# Mutating a minibinder against RNA 2',3'-cyclic phosphodiesterase

Our target is RNA 2',3'-cyclic phosphodiesterase from Micromonosporaceae.

Target sequence: MRLFVAIYPPDDVRKDLWQRLGPGRQGLTAIEKWHVTLAFLGEVSEECRPALEEALARVTVPRGRELRLRGGGDFGGRVIWAGVEGELGDLNEAVRAAARGVGVSPDGRPYTPHLTVSYASDDAVRQALDGYAGPSWTLGEIALVRVEPDGAYTTLRTW

Starting binder: SLADRLEDLFVEKGGNVEDPRNFFRALMDAYRDVLAEQGQPGATPTKEQLRQGAKEVLDIYERYDDSLPPEAIYKNFEQAADEEFQ

This is the structural model for those sequences.
Amino acid sequence: MRLFVAIYPPDDVRKDLWQRLGPGRQGLTAIEKWHVTLAFLGEVSEECRPALEEALARVTVPRGRELRLRGGGDFGGRVIWAGVEGELGDLNEAVRAAARGVGVSPDGRPYTPHLTVSYASDDAVRQALDGYAGPSWTLGEIALVRVEPDGAYTTLRTW
Amino acid sequence: SLADRLEDLFVEKGGNVEDPRNFFRALMDAYRDVLAEQGQPGATPTKEQLRQGAKEVLDIYERYDDSLPPEAIYKNFEQAADEEFQ
């Protein structure tokens, strides 16, 4: 199974960004898939899943922490994203540590909190994100998500 | 490398791996430019060259975003390519 752990901003936060980018703009990722990844876990066996879920259940989630989508960036001009204001580095490391504790090898690259909106180089999207400051929300649940063979996301569990 | 050059041109042409028709058209245009740079102006890549090129582009994009579903994207690209080669 191809798994990741993520935060899903509330509907009103995602709708604010969607309105900022221009409703009906072509080439954006689907709003129902918009998320902030906490850790990418890669390929995880079904046999490992129960232990992984138990380890994730023990992660202390800093509920109530204020978050906001702010500004934009890209990875290599290829992946355009909205930035995230608010501390997530501690939660990223806690999720990575929980996964390592059950023999899962999460991605170890430096963590850049972001919400991907496009896989196309598009100056209009970049310009729309410039100076963006979305409504704040409070950190609540984290989700274990499976990438289906057809590319859909299935939430397996939340905490 | 050839894959790196192809992918750079794909990005330059506004390629979007999540839009199968755009993916096909931008990759086709990028590949034609590669062939022209190699001394074959006006040449068109074969269907197999495009399929291999799409896999190479997706391998590079996966390095930037681990949540990208490359197998699903490639299947959608293949369907679009099959329609265009009819």

Every structure and effect we discuss is a computed prediction, with no experiment to confirm it.

## D66P

We begin with D66P, in a binder loop. Asp66 touches the target's Phe40, hydrogen-bonds through its backbone to Arg2 and forms a salt bridge with Arg109, while lying near the negatively charged Asp107.

The mutation is predicted to be helpful, so this mutant becomes the reference, the design we build on and compare against. Proline keeps the Arg2 and Phe40 contacts, and binder Glu71 gains a salt bridge to Arg2. Relief from repulsion by Asp107 probably outweighs the lost Arg109 bridge.

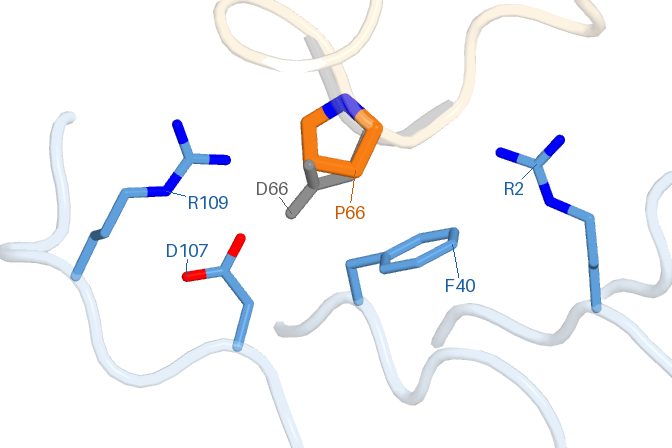
D66P, with the old side chain in gray, the new one in orange, and target Arg2, Phe40, Asp107 and Arg109 in blue. Dashes in these pictures mark polar contacts in a single prediction; only those that persist from model to model count as bonds in the text.

## E18D

Now E18D shortens a binder loop residue that rests against target Tyr119.

The change is predicted to be harmless but no improvement, and the reference stays. Aspartate keeps the charge and still reaches Tyr119, which may be enough, even though two polar contacts disappear elsewhere.

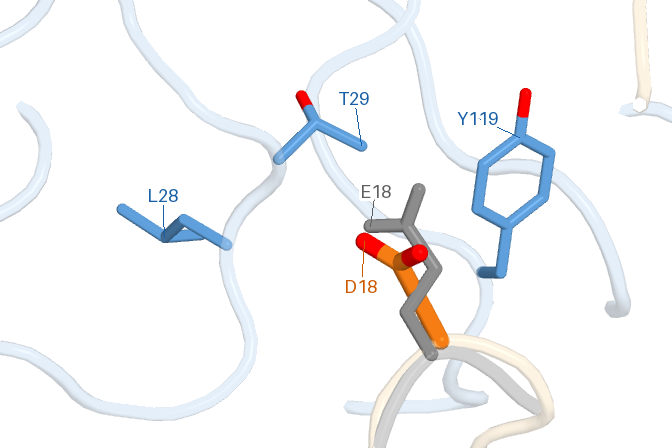
E18D beside target Leu28, Thr29 and Tyr119.

## E7A/R63F

E7A/R63F alters two binder helices. Glu7, in the first, forms a salt bridge with target Arg78; Arg63, in the third, hydrogen-bonds through its backbone to target Arg109.

This mutant is predicted to bind better, and we carry both mutations forward. Ala7 bonds to Arg78 through its backbone, while Phe63 keeps the Arg109 bond and also lies against that residue. Binder Ile60 now meets Arg78, and binder Ser67 gains a hydrogen bond to target Tyr153. A ring plausibly suits Arg109 better than another positive charge, but we cannot divide the credit.

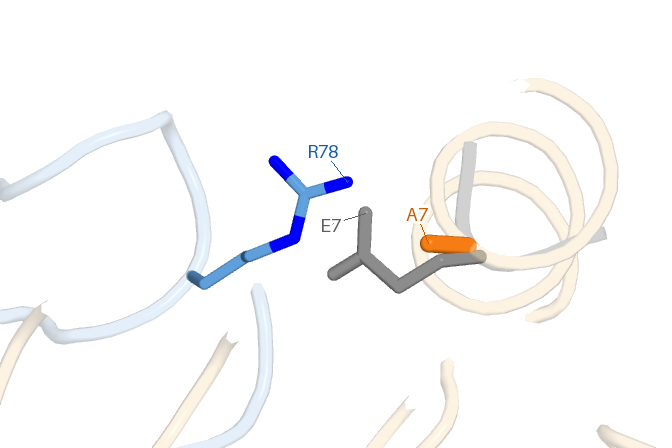
E7A beside target Arg78.

## P66Q

With P66Q we replace the binder proline that contacts target Arg2 and Phe40.

Predicted binding is about the same, so proline stays. Glutamine keeps both contacts, touches target Asp107 and hydrogen-bonds to Arg109. Since two very different neutral residues do equally well, the earlier gain likely came from removing the charge.

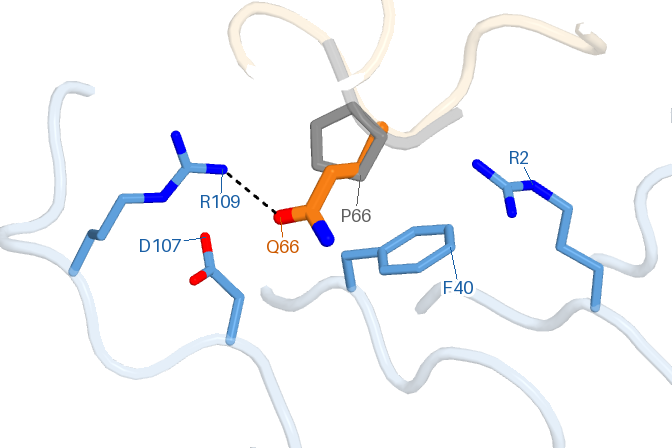
P66Q among target Arg2, Phe40, Asp107 and Arg109.

## Y61N

Consider Y61N, in the binder's third helix, where Tyr61 lies against both Arg78 and Tyr119 of the target.

The mutation is predicted to be harmful. Asparagine hardly reaches either partner, suggesting that it takes a large side chain to span them.

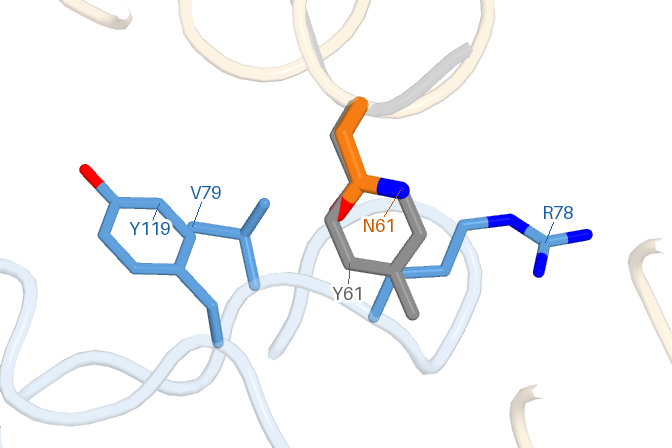
Y61N with target Arg78, Val79 and Tyr119.

## D8E/F63K

D8E/F63K lengthens binder Asp8, which forms a salt bridge with target Arg78, and replaces the ring lying against target Arg109.

Here the mutant is predicted to bind much worse. Glu8 only grazes Arg78, binder Ala7 loses its bond there, and Lys63 keeps just the backbone bond to Arg109. A looser hold on Arg78 or a positive charge near Arg109 could be responsible.

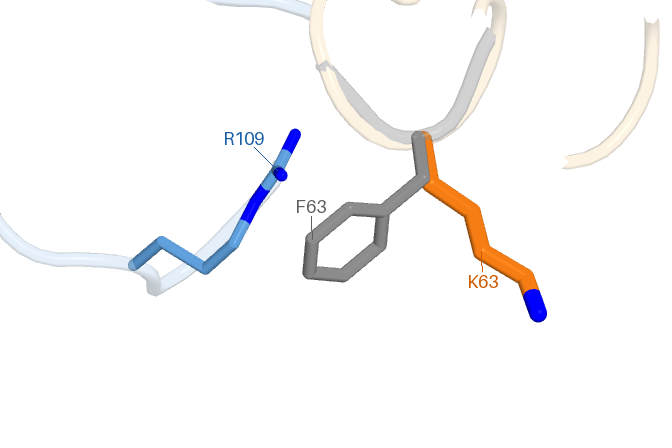
F63K beside target Arg109.

## N16D/P66D/S67G

N16D/P66D/S67G changes three binder loop residues. Asn16 touches target Ala120, Pro66 meets target Arg2 and Phe40, and Ser67 sits against target Phe4 while hydrogen-bonding to Tyr153.

The combination is predicted to be very harmful. Asp16 still touches Ala120, but Asp66 brings negative charge back beside target Asp107, and Gly67 keeps only a backbone bond to Tyr153. That fits our reading of position 66, though losing the serine may matter too.

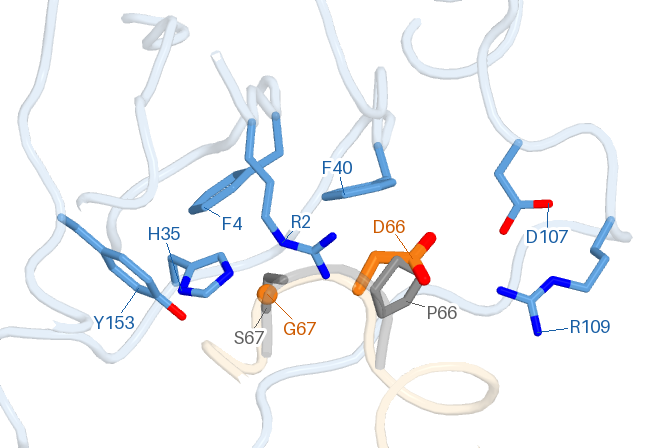
S67G and P66D with target Arg2, Phe4, Phe40, Asp107, Arg109 and Tyr153.

## A7Q/E18R/A72V

Take A7Q/E18R/A72V. In the reference, binder Ala7, Glu18 and Ala72 contact target Arg78, Tyr119 and Asp150, respectively.

This mutant is predicted to bind worse. Val72 adds contact with target Pro149, but Gln7 loses the backbone bond to Arg78, and Arg18 sits near the like charge of target Lys33. Either cost might outweigh the added contact.

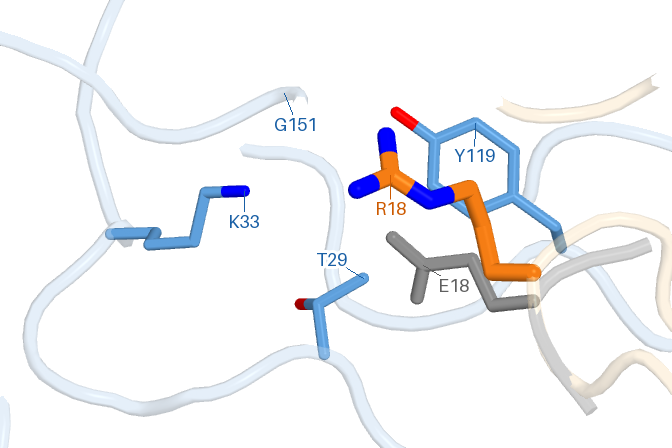
E18R with target Thr29, Lys33, Tyr119 and Gly151.

## L68A

L68A trims a binder loop leucine that leans on target Tyr119.

On its own, this is predicted to be very harmful. Ala68 makes a backbone bond to target Arg2 but leaves Tyr119, and binder Ala7 loses its bond to target Arg78. A methyl group is probably too small to cover the tyrosine ring.

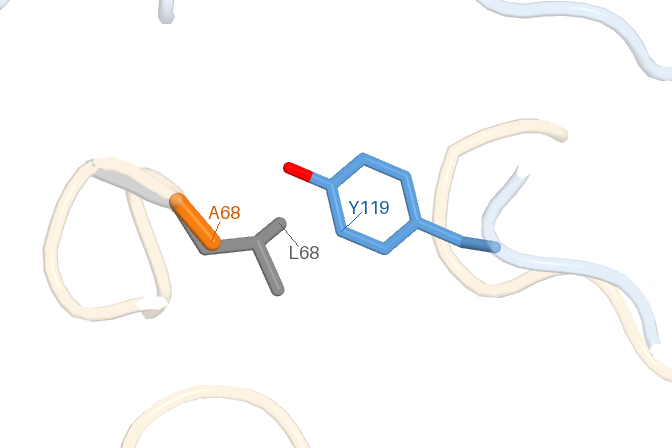
L68A beside target Tyr119.

## V11A/E18A/Y61Q

In V11A/E18A/Y61Q, three binder side chains shrink. Val11 touches target Arg78, Glu18 touches target Tyr119, and Tyr61 touches both.

The result is predicted to bind worse. Ala18 keeps its contact, and Gln61 reaches both partners, adding a hydrogen bond to the Arg78 backbone. Ala11, however, scarcely meets the target. Lost nonpolar surface at 11 or 61 is a reasonable explanation.

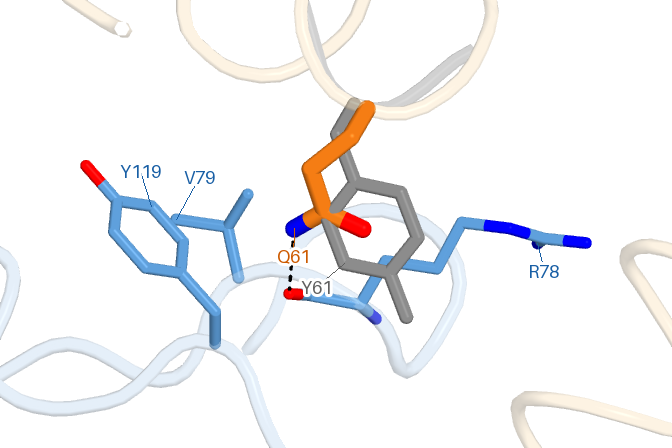
Y61Q with target Arg78, Val79 and Tyr119.

## E18M/F63I

E18M/F63I replaces binder Glu18, next to target Tyr119, and binder Phe63, next to target Arg109.

Together they are predicted to be harmful. Met18 still touches Tyr119, whereas Ile63 retains only the backbone bond to Arg109, and binder Asp65 loses contact with target Val79. A flat ring may fit the arginine better than a branched chain, though methionine could share the blame.

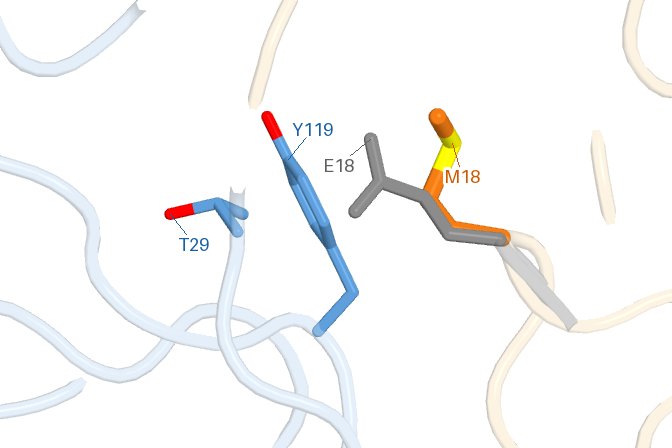
E18M beside target Thr29 and Tyr119.

## D8Y/Y64R/S67Y

Now look at D8Y/Y64R/S67Y. Binder Asp8 pairs with target Arg78, binder Tyr64 lies across target Phe75, Gly76 and Arg78, and binder Ser67 meets target Phe4 and Tyr153.

The mutant is predicted to bind far worse. It cannot be placed reliably on the target, so we have no contacts to read. Repulsion from Arg78 at position 64 and crowding at 67 are only guesses.

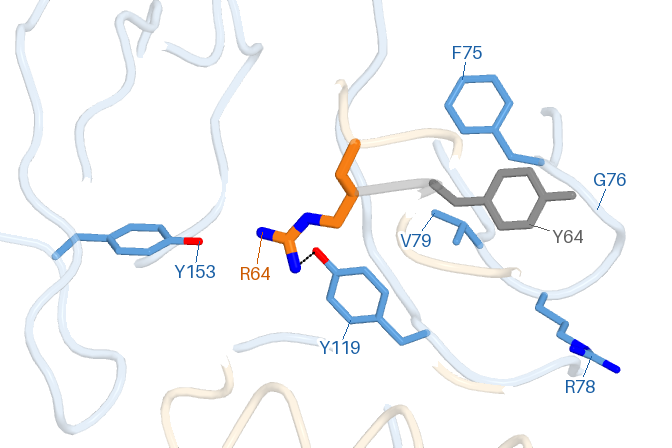
Y64R with target Phe75, Gly76, Arg78, Val79, Tyr119 and Tyr153.

## D65M

D65M replaces a binder loop aspartate that touches target Val79 and hydrogen-bonds to Tyr119.

Methionine here is predicted to be harmful. It touches both residues and adds target Phe75, but the hydrogen bond is gone. That polar link seems to be worth more than the extra nonpolar contact.

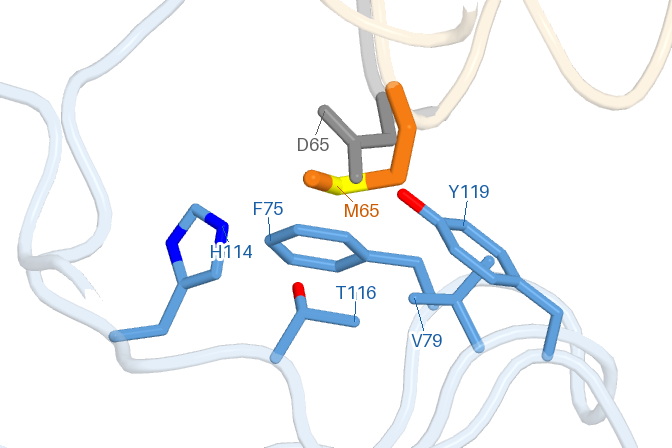
D65M among target Phe75, Val79, His114, Thr116 and Tyr119.

## E18D/P69L/P70A

E18D/P69L/P70A shortens binder Glu18, beside target Tyr119, and replaces two binder prolines. Pro69, in the loop, touches target Gly151; Pro70, in the fourth helix, just brushes target Arg2.

This set is predicted to be helpful and becomes the reference. Leu69 reaches target Arg2, Val147 and Pro149, and binder Ser67 settles against target Tyr153. Asp18 keeps its contact, while Ala70 makes no lasting one. E18D alone made no difference earlier, so the gain likely lies with the proline replacements, perhaps through leucine's longer reach.

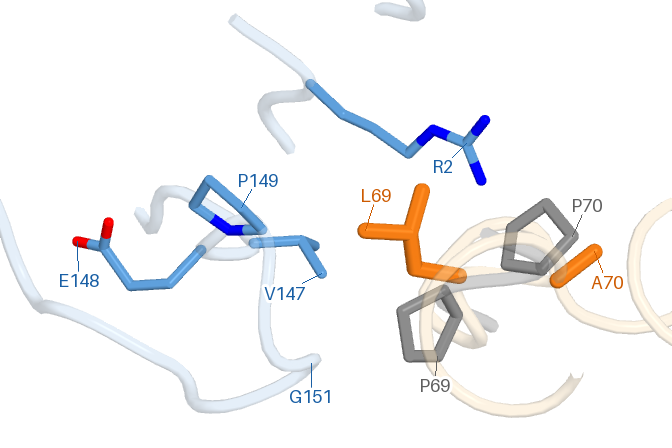
P69L and P70A with target Arg2, Val147, Glu148, Pro149 and Gly151.

## A7E/E62A/S67G

With A7E/E62A/S67G, we change binder Ala7, bonded to target Arg78; Glu62, which forms a salt bridge with target Arg2; and Ser67, which contacts target Phe4 and Tyr153.

The mutant is predicted to bind much worse. Glu7 regains its Arg78 salt bridge, but Ala62 loses Arg2 and Gly67 loses both partners. Binder Ile60, Tyr61 and Phe63 also give up contacts. One restored bridge apparently cannot cover those losses.

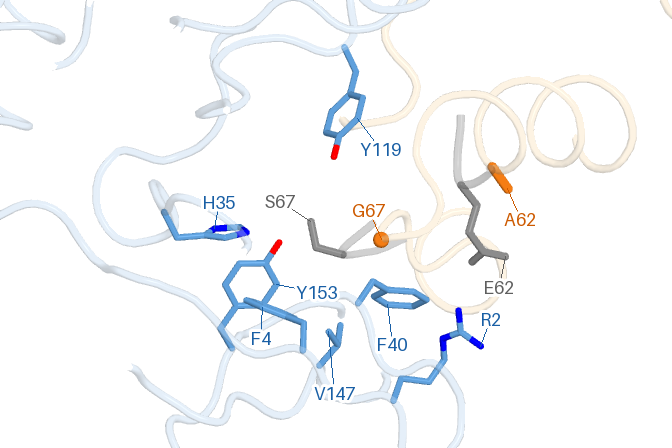
S67G and E62A with target residues including Arg2, Phe4, Phe40 and Tyr153.

## Y61E/P66I

Y61E/P66I replaces the binder tyrosine spanning target Arg78 and Tyr119, and the proline meeting target Arg2 and Phe40.

The pair is predicted to be very harmful, and no trustworthy bound arrangement emerges. Y61N makes the missing ring a suspect, but we cannot separate it from the isoleucine.

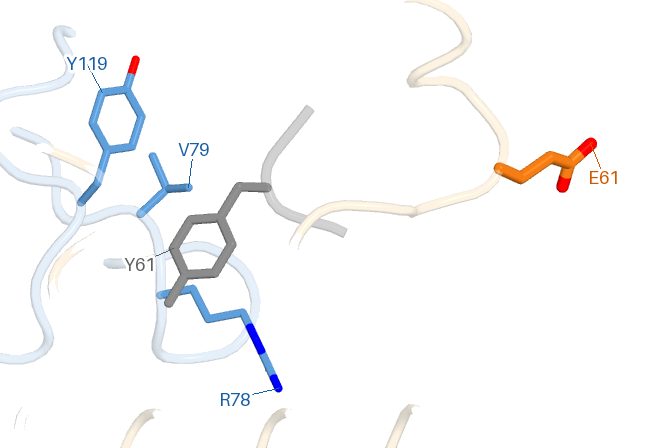
Y61E, laid onto the reference's pose, with target Arg78, Val79 and Tyr119.

## A7Y/F63N/S67E

In A7Y/F63N/S67E, the outgoing binder residues are Ala7 at target Arg78, Phe63 at target Arg109, and Ser67 at target Phe4 and Tyr153.

This mutant is predicted to bind far worse. Notice that it does make new hydrogen bonds, from Tyr7 to Arg78 and from Glu67 to target His35 and Thr37. Yet Glu67 leaves Tyr153, and Asn63 keeps only its backbone bond. Those losses, or the cost of burying a charge among rings, may dominate.

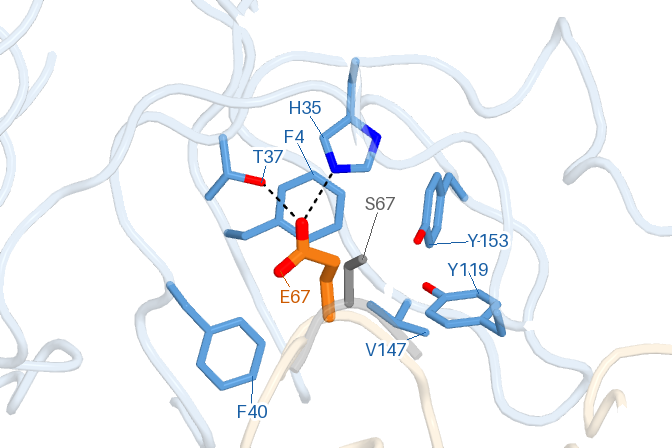
S67E with target residues including Phe4, His35, Thr37, Phe40 and Tyr153.

## L68F

L68F enlarges binder Leu68, which touches target Tyr119 and, in this reference, bonds through its backbone to target Arg2.

The larger residue is predicted to be harmful. Phe68 still touches Tyr119, but the Arg2 bond is lost. With alanine apparently too small, the ring may be bulky enough to shift the loop.

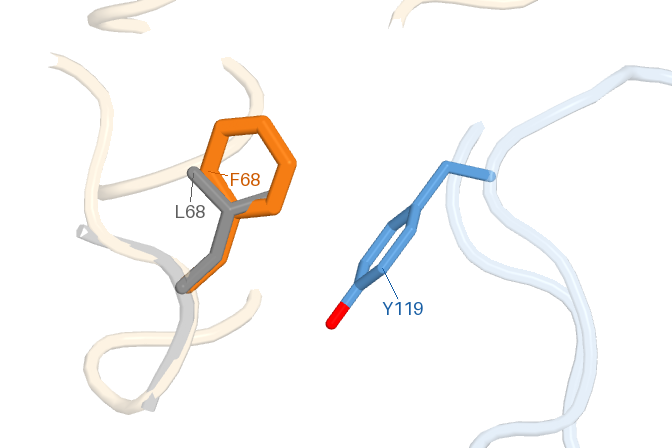
L68F beside target Tyr119.

## E7A/E18D/R63F/D66P/P69L/P70A

Our best design carries these six mutations and is predicted to bind far better than the start, with a confidently modelled interface.

Its sequence: SLADRLADLFVEKGGNVDDPRNFFRALMDAYRDVLAEQGQPGATPTKEQLRQGAKEVLDIYEFYDPSLLAEAIYKNFEQAADEEFQ

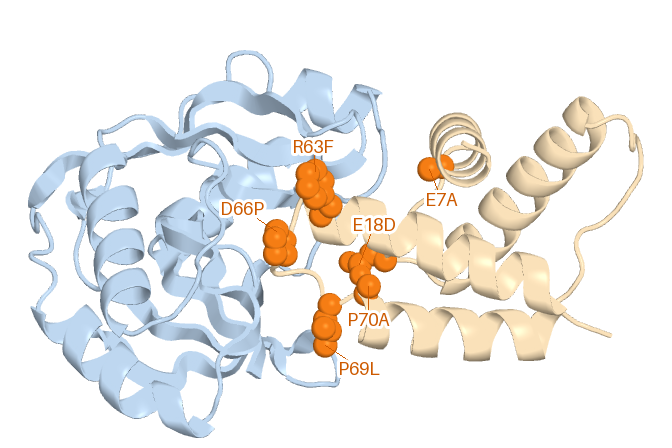
The whole final complex, with the target in pale blue, the binder in pale orange and side chains that differ from the start as orange spheres.

So what does this target want? The predictions favor an interface carried by binder positions 60 to 69, supported by Ala7, Asp8 and Val11 around target Arg78.

Single mutations give the clearest preferences: a large ring at binder position 61 to span target Arg78 and Tyr119, a hydrogen-bonding aspartate at 65 and a leucine at 68 for that same tyrosine, and a neutral proline or glutamine at 66, near target Asp107.

Combined mutations suggest, less firmly, an acid at 62 for target Arg2, an aromatic ring at 63 for target Arg109, a small serine at 67 for target Phe4 and Tyr153, and leucine at 69 for target Val147 and Pro149.

The predictions disfavor negative charge at 66, shrinking 61, resizing 68, and trading the hydrogen bond at 65 for nonpolar contact.